# Minibinder variants against a fimbrial-type adhesion domain-containing protein

Target sequence: MLKRTVNLSFWLAASVWFPAPASAEDNMYFSGTLVNEPCVLALEDELIELDFKSVVEKELYLNGRTRGRPITLRLQNCQLGTGKSKVNLSFNGLESSEPPGLLMIQSADVHGLLVGLETSSGKPLALNKTHDMGAMIKGDNLIAFNAYLQGNTQALVNKSIGVGAFQSTMSFTISYE

Starting binder: MTRNYFIALFNGEISARRLDDDTVELTFHGPRPTRLIGRRSERDDRYYAYDEATGSPSVISARKVEALLAA

Predicted complex (target, then binder):
């Protein structure tokens, strides 16, 4: 008479659920030292090739410098979620000793000619220093500045700059704060 | 992390002559022509020419070099 009641109780008590495994979910973001830049520089702007074509010596000797040639950097897909809202530029290269802040050139025939950078409003952008280029917005941003040629004082006074091809290269770095 | 961003500035007539599969001679024309040896980078689409006097690279795009070679 006692043999059948034990089986029913154990059958109902065996309904122990197993927790479903949590779905495998990617780690969305590891905290730490992983650094993502807020913006992406357009591929075409990673190397800017600026041809001054024919430099007019008269402009140099009358004005000390050429007119500014515009350069535009395209910063794409900018994000403001990091709290960073300013763009900085730094330009690095072989700096002139007199005057400081300008880029030296390479030429066999042209001497005392230097490359300068300036904001669109004409504020100097000295080499080997960090410059605040202003606030950015979410999405696409343009950073504009000018390059120009300038004679050093001695070469302008002596009219000794000369004529011929030249070249120079600087690097630039974009940072955000 | 290195960001290799450059502004290359030049004027005057430039020509290129191929020396090897990855090497070109760049001539900067003038009363005394200047010649630089440009080497193709395996990492990017550029030619680099080092001037011992500056220790800095002169950089030019492979697209521009190929255009100069075709001229």
């Amino acid at each position: 008479m006692l043999k059948r009641t034990v089986n029913l109780s154990f059958w109902l008590a065996a309904s122990v659920w197993f927790p479903a495994p949590a779905s495998a979910e990617d780690n969305m973001y590891f905290s730490g030292t992983l650094v993502n830049e807020p913006c992406v520089l357009a591929l075409e702007d990673e190397l800017i090739e600026l041809d001054f074509k024919s430099v007019v010596e008269k402009e140099l000797y009358l004005n000390g410098r050429t007119r500014g040639r515009p350069i535009t950097l395209r910063l794409q897909n900018c994000q403001l979620g990091t709290g960073k809202s300013k763009v900085n530029l730094s330009f690095n290269g072989l700096e002139s000793s007199e005057p400081p802040g300008l880029l030296m050139i390479q030429s066999a025939d042209v001497h005392g000619l230097l490359v300068g950078l300036e904001t669109s409003s004409g504020k100097p952008l000295a080499l080997n220093k960090t410059h605040d280029m202003g606030a950015m917005i979410k999405g696409d941003n343009l950073i504009a500045f000018n390059a120009y040629l300038q004679g050093n004082t001695q070469a302008l006074v002596n009219k000794s700059i000369g004529v011929g091809a030249f070249q120079s290269t600087m690097s630039f770095t974009i940072s955000y704060e | 992390m290195t960001r290799n961003y450059f502004i290359a500035l030049f004027n005057g007539e430039i020509s290129a002559r191929r020396l090897d599969d990855d090497t070109v001679e760049l001539t900067f024309h003038g009363p005394r022509p200047t010649r630089l040896i440009g080497r193709r980078s395996e990492r990017d689409d550029r030619y680099y020419a080092y001037d011992e006097a500056t220790g800095s690279p002169s950089v030019i795009s492979a697209r521009k070099v190929e255009a100069l070679l075709a001229a």

Every structure and outcome here is a computed prediction, not a laboratory measurement.

## Variant 1

Q: What does I7→T/R32→A do to the starting binder?

A: The modelled interaction gets much weaker, and the binder shifts pose. I7, on the first strand, sits among target I48, I71, F91, F145, M170 and F172; the smaller, polar threonine lies against target L47 instead. Loop residue 32 loses its salt bridge to target D109. Either loss could be responsible.

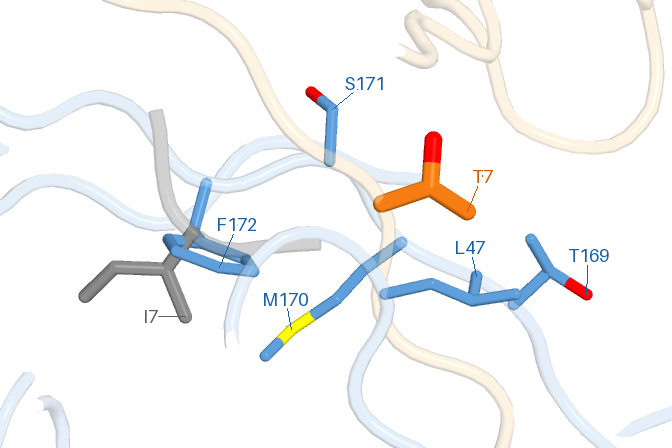
I7→T near target L47, M170 and F172, with the old binder laid onto the new pose (old side chain gray, new orange, target residues blue). Throughout, dashed lines are the polar contacts of just the one model drawn; the description keeps to bonds found in a majority of the models.

## Variant 2

Q: How does N4→H/L9→E/V59→S fare?

A: It ranks far lower, with no reliable placement on the target. In the parent sequence, N4 only grazes the target, V59 rests on target L47 and T169, and L9 nestles against target L50, F52 and V115. Burying a charge among those hydrophobic residues is probably costly.

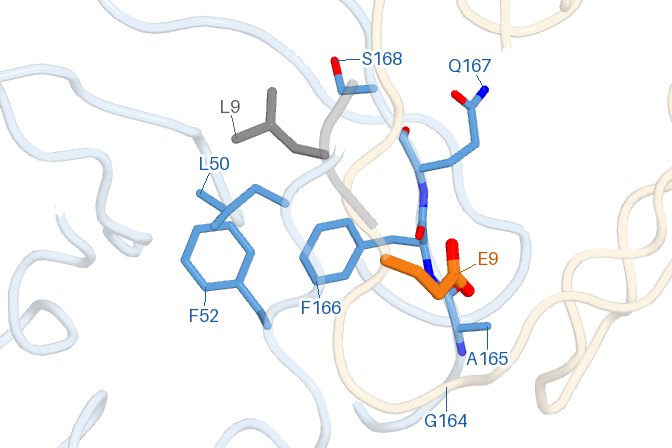
L9→E, overlaid on the earlier pose, near target L50, F52 and S168.

## Variant 3

Q: What about L9→D/R46→Q?

A: The pair is predicted to impair binding severely, and the pose is again uncertain. The binder's R46 normally hydrogen-bonds to the backbone of target E46, which shorter glutamine may not reach. An acid at position 9, shared with variant 2, is the likelier culprit.

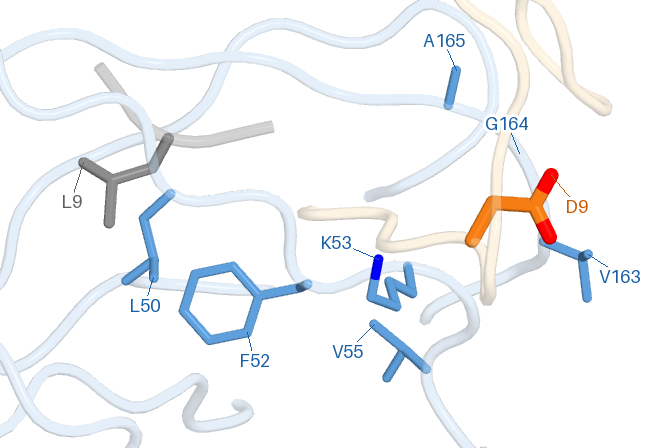
L9→D, overlaid on the earlier pose, near target L50, F52 and V163.

## Variant 4

Q: What follows from R3→A/Y5→I/A8→L?

A: The variant underperforms badly in silico and finds no dependable pose. In the parent sequence, R3 has no lasting contact, Y5 lies across target L41, E46, F172 and I174, and A8 pairs with the backbone of target I48 and L50. The strand swaps are suspects, but neither is isolated.

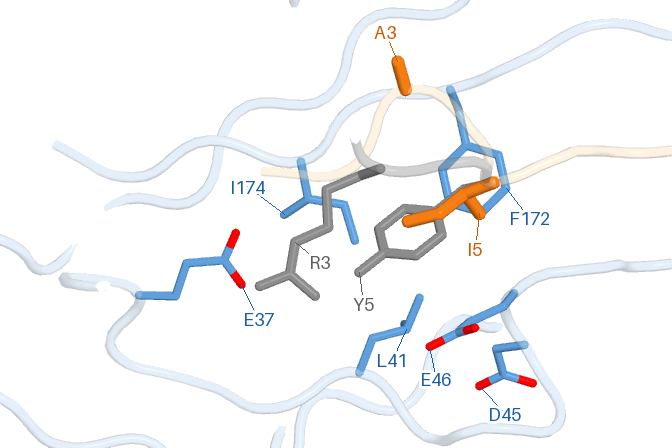
Y5→I and R3→A near target L41, E46, F172 and I174.

## Variant 5

Q: How does F6→W/F28→P compare?

A: It is computed to be highly unfavorable, leaving the pose unresolved. F6 ordinarily rests against target T169 and S171, and F28 against target A165 and Q167. Tryptophan may be too bulky, while proline, lacking a backbone NH, could disrupt the binder's third strand.

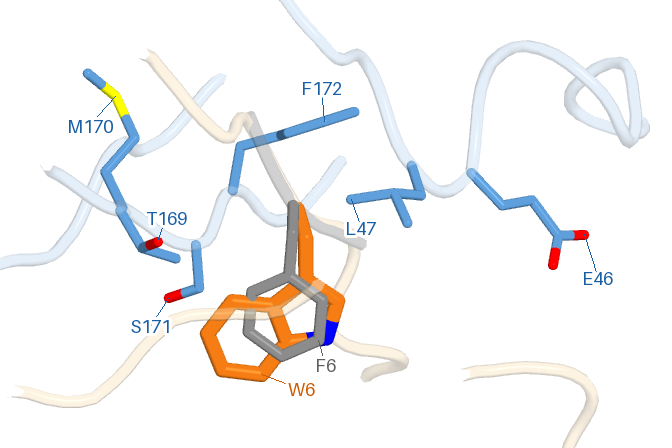
F6→W near target E46, T169 and S171.

## Variant 6

Q: What is the effect of F6→Y/L9→F/S58→A?

A: The modelled interaction gets stronger, and this becomes the parent sequence. F9 keeps leucine's contacts and also reaches target L103, A147, S168 and M170. Y6 preserves the old contacts, while A58 gives up a hydrogen bond to target Q167. Fuller filling of the hydrophobic pocket at position 9 is the most plausible cause.

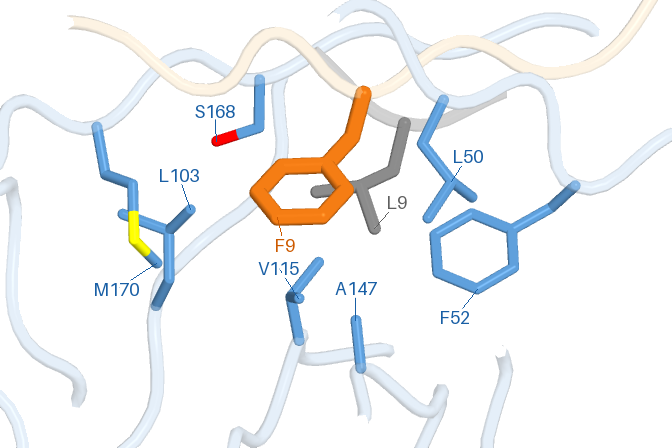
L9→F among target L50, F52, L103, V115, A147 and M170.

## Variant 7

Q: Where does T2→S/A8→N rank?

A: It ranks far below the parent sequence. N8 keeps its backbone pairing and adds a hydrogen bond to target Q167. However, S2 loses threonine's contact with target T173, and binder F28 and S61 lose contacts too. These modest changes do not readily explain so large a drop.

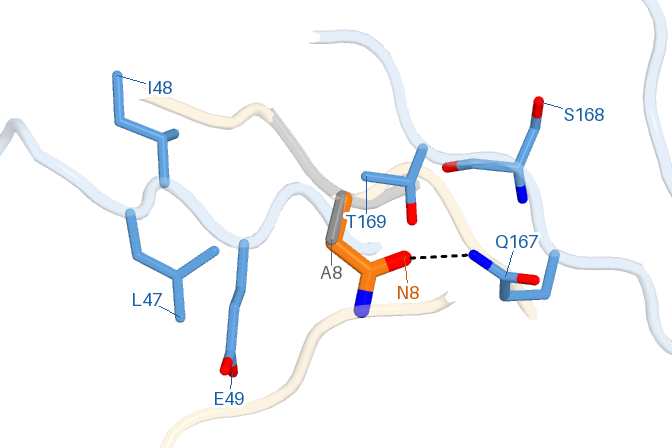
A8→N near target I48, E49 and Q167.

## Variant 8

Q: What happens with R32→Q/P57→V/S61→D?

A: These swaps are predicted to impair binding. Q32 still hydrogen-bonds to target D109 but cannot form a salt bridge. D61 loses serine's side-chain bond to target E49 and sets one acid beside another. V57 gains a backbone bond to target T169, apparently too little to compensate.

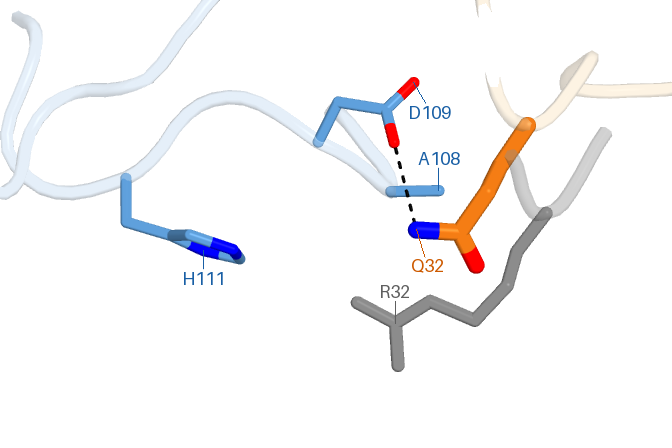
R32→Q near target A108, D109 and H111.

## Variant 9

Q: How does A8→M/V59→I perform?

A: It ranks about level, so the parent sequence stays. M8 retains the backbone bonds to target I48 and L50, showing that a longer side chain can fit here. I59 still leans on target L47 and T169, though its backbone bond to the latter disappears.

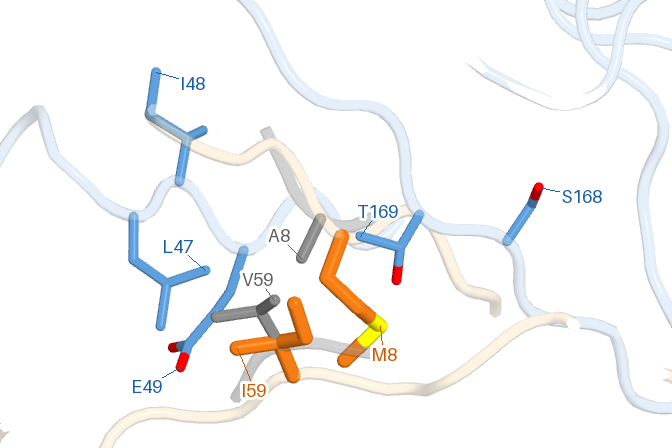
A8→M and V59→I near target L47, I48, E49 and T169.

## Variant 10

Q: What comes of Y5→R/S56→R?

A: The pair outperforms the parent sequence in silico and is carried forward. R5 loses tyrosine's contact with target I174 but stays against target L41 and F172 and adds a salt bridge to target E46. Arginine's long stem and charged tip seem suited to this mixed surface. R56, which meets target G93 where serine only brushed the surface, may also contribute.

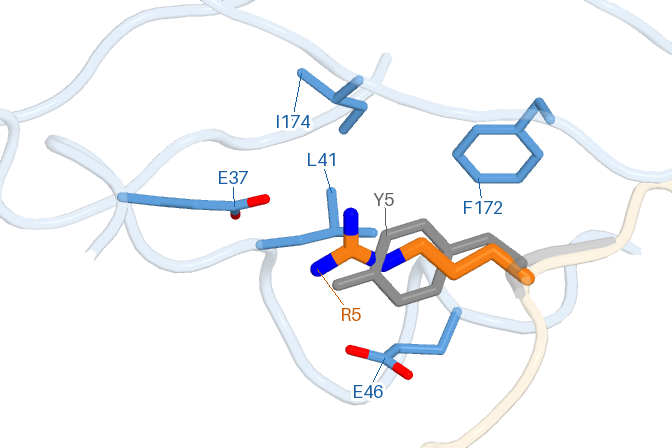
Y5→R near target L41, E46, F172 and I174.

## Variant 11

Q: What does R5→K/A8→I/I14→V do?

A: The modelled interaction gets much weaker. K5 keeps the charge but loses the salt bridge to target E46. I8 adds contact with target E49, while its binder neighbor I7 loses target I71 and F91, suggesting that the branched side chain unseats the strand. Position 14 stays off the interface.

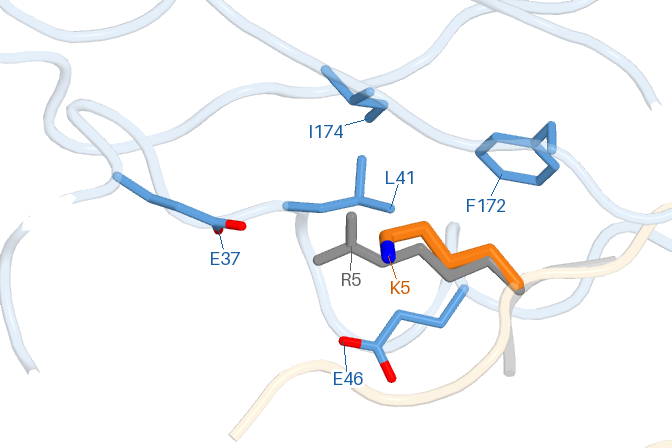
R5→K near target L41, E46 and F172.

## Variant 12

Q: How does N11→G/P57→S fare?

A: It is computed to be favorable and becomes the parent sequence. G11 gives up side-chain contact with target F166 but keeps the backbone bond, and binder G12 now pairs with target K53. Glycine's flexibility may allow this extension. Where proline only grazed target T169, the S57 backbone bonds to target Q106 and Q167. Either swap could supply the gain.

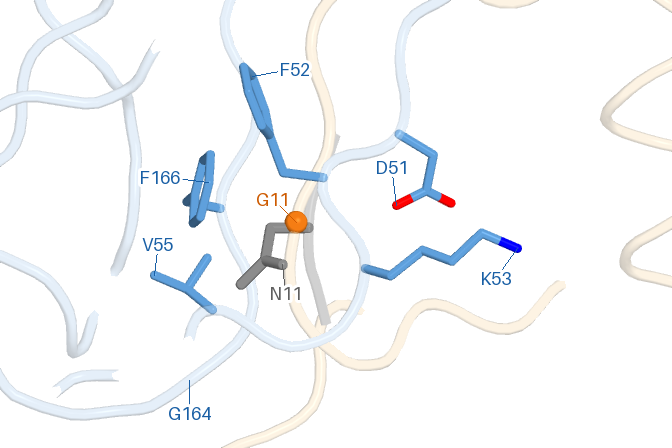
N11→G near target F52, K53 and F166.

## Variant 13

Q: What about R3→K/E13→M?

A: Predicted binding is essentially unchanged, and neither swap is kept. R3 forms a salt bridge with target E46 in the parent sequence, whereas K3 only skims it, so this bridge appears dispensable. Position 13 remains at the fringe of target A165.

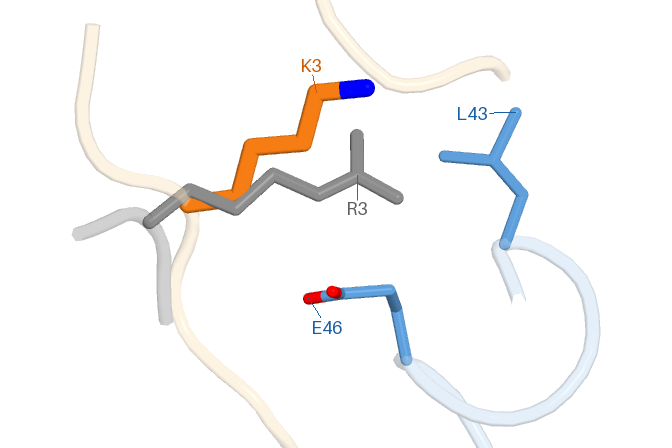
R3→K near target L43 and E46.

## Variant 14

Q: Where does S57→H/I60→D rank?

A: It ranks lower than the parent sequence. H57 preserves the backbone bonds to target Q106 and Q167. D60 replaces a marginal contact with a negative charge near target E49, and binder K64 loses its salt bridge to target D51. Repulsion from this acidic patch is a likely cause.

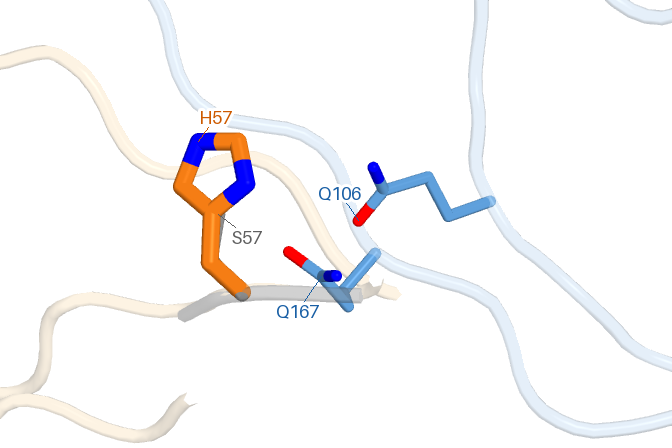
S57→H near target Q106 and Q167.

## Variant 15

Q: What is the effect of A8→T/F10→R/H29→N?

A: The variant underperforms in silico. T8 adds a hydrogen bond to target T169, and N29 keeps the backbone bond to target A165. R10 forms a salt bridge with target D51, but phenylalanine's contacts with target E49 and Q167 vanish, as does binder K64's bridge to that aspartate. The new polar bonds may not repay those losses.

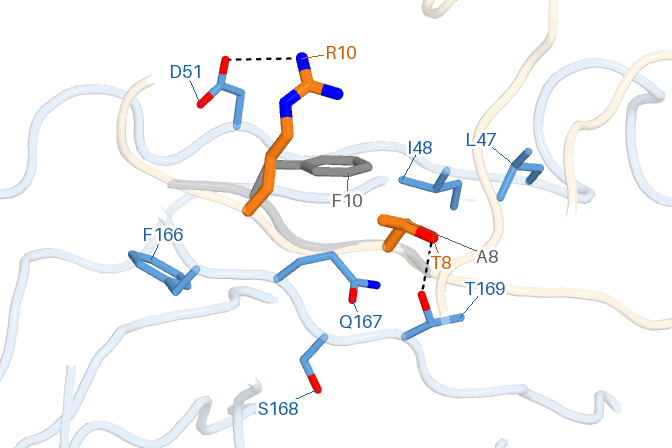
F10→R and A8→T near target D51, Q167 and T169.

## The final design

Variant 12 is the best overall and ranks far above the start, with a confidently predicted interface. It carries Y5→R/F6→Y/L9→F/N11→G/S56→R/P57→S/S58→A.

Final binder: MTRNRYIAFFGGEISARRLDDDTVELTFHGPRPTRLIGRRSERDDRYYAYDEATGRSAVISARKVEALLAA

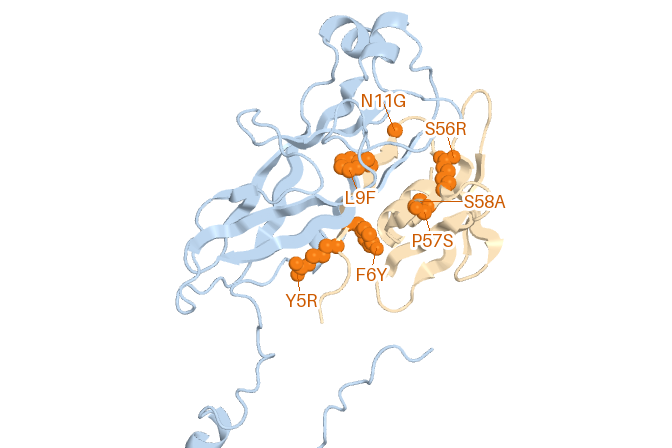
The final complex, with the target pale blue, the binder pale orange and side chains that differ from the start as orange spheres.

## What the predictions favor

The predictions favor a binder strand, residues 5 to 11, whose backbone pairs with target E46 to F52 on one side and target F166 to F172 on the other. Since every variant combines swaps, individual preferences remain inferences.

Binder positions 7 and 9 appear to need hydrophobic side chains: isoleucine toward target I71, F91 and F145, and phenylalanine toward target L103, V115 and A147. Tyrosine or phenylalanine suits position 6, and phenylalanine suits 10 and 28. Alanine or methionine works at 8. Glycine at 11 and serine at 57 accompany additional backbone bonding.

Around this strand, the favored design meets target acids with positive charge: binder R5 with target E46, R32 with target D109, and K64 with target D51.

The predictions argue against acids at binder position 9 or near target E49 at positions 60 and 61. Threonine at 7, proline at 28, and leucine, isoleucine, asparagine or threonine at 8 appear only in lower-ranked variants and are best avoided.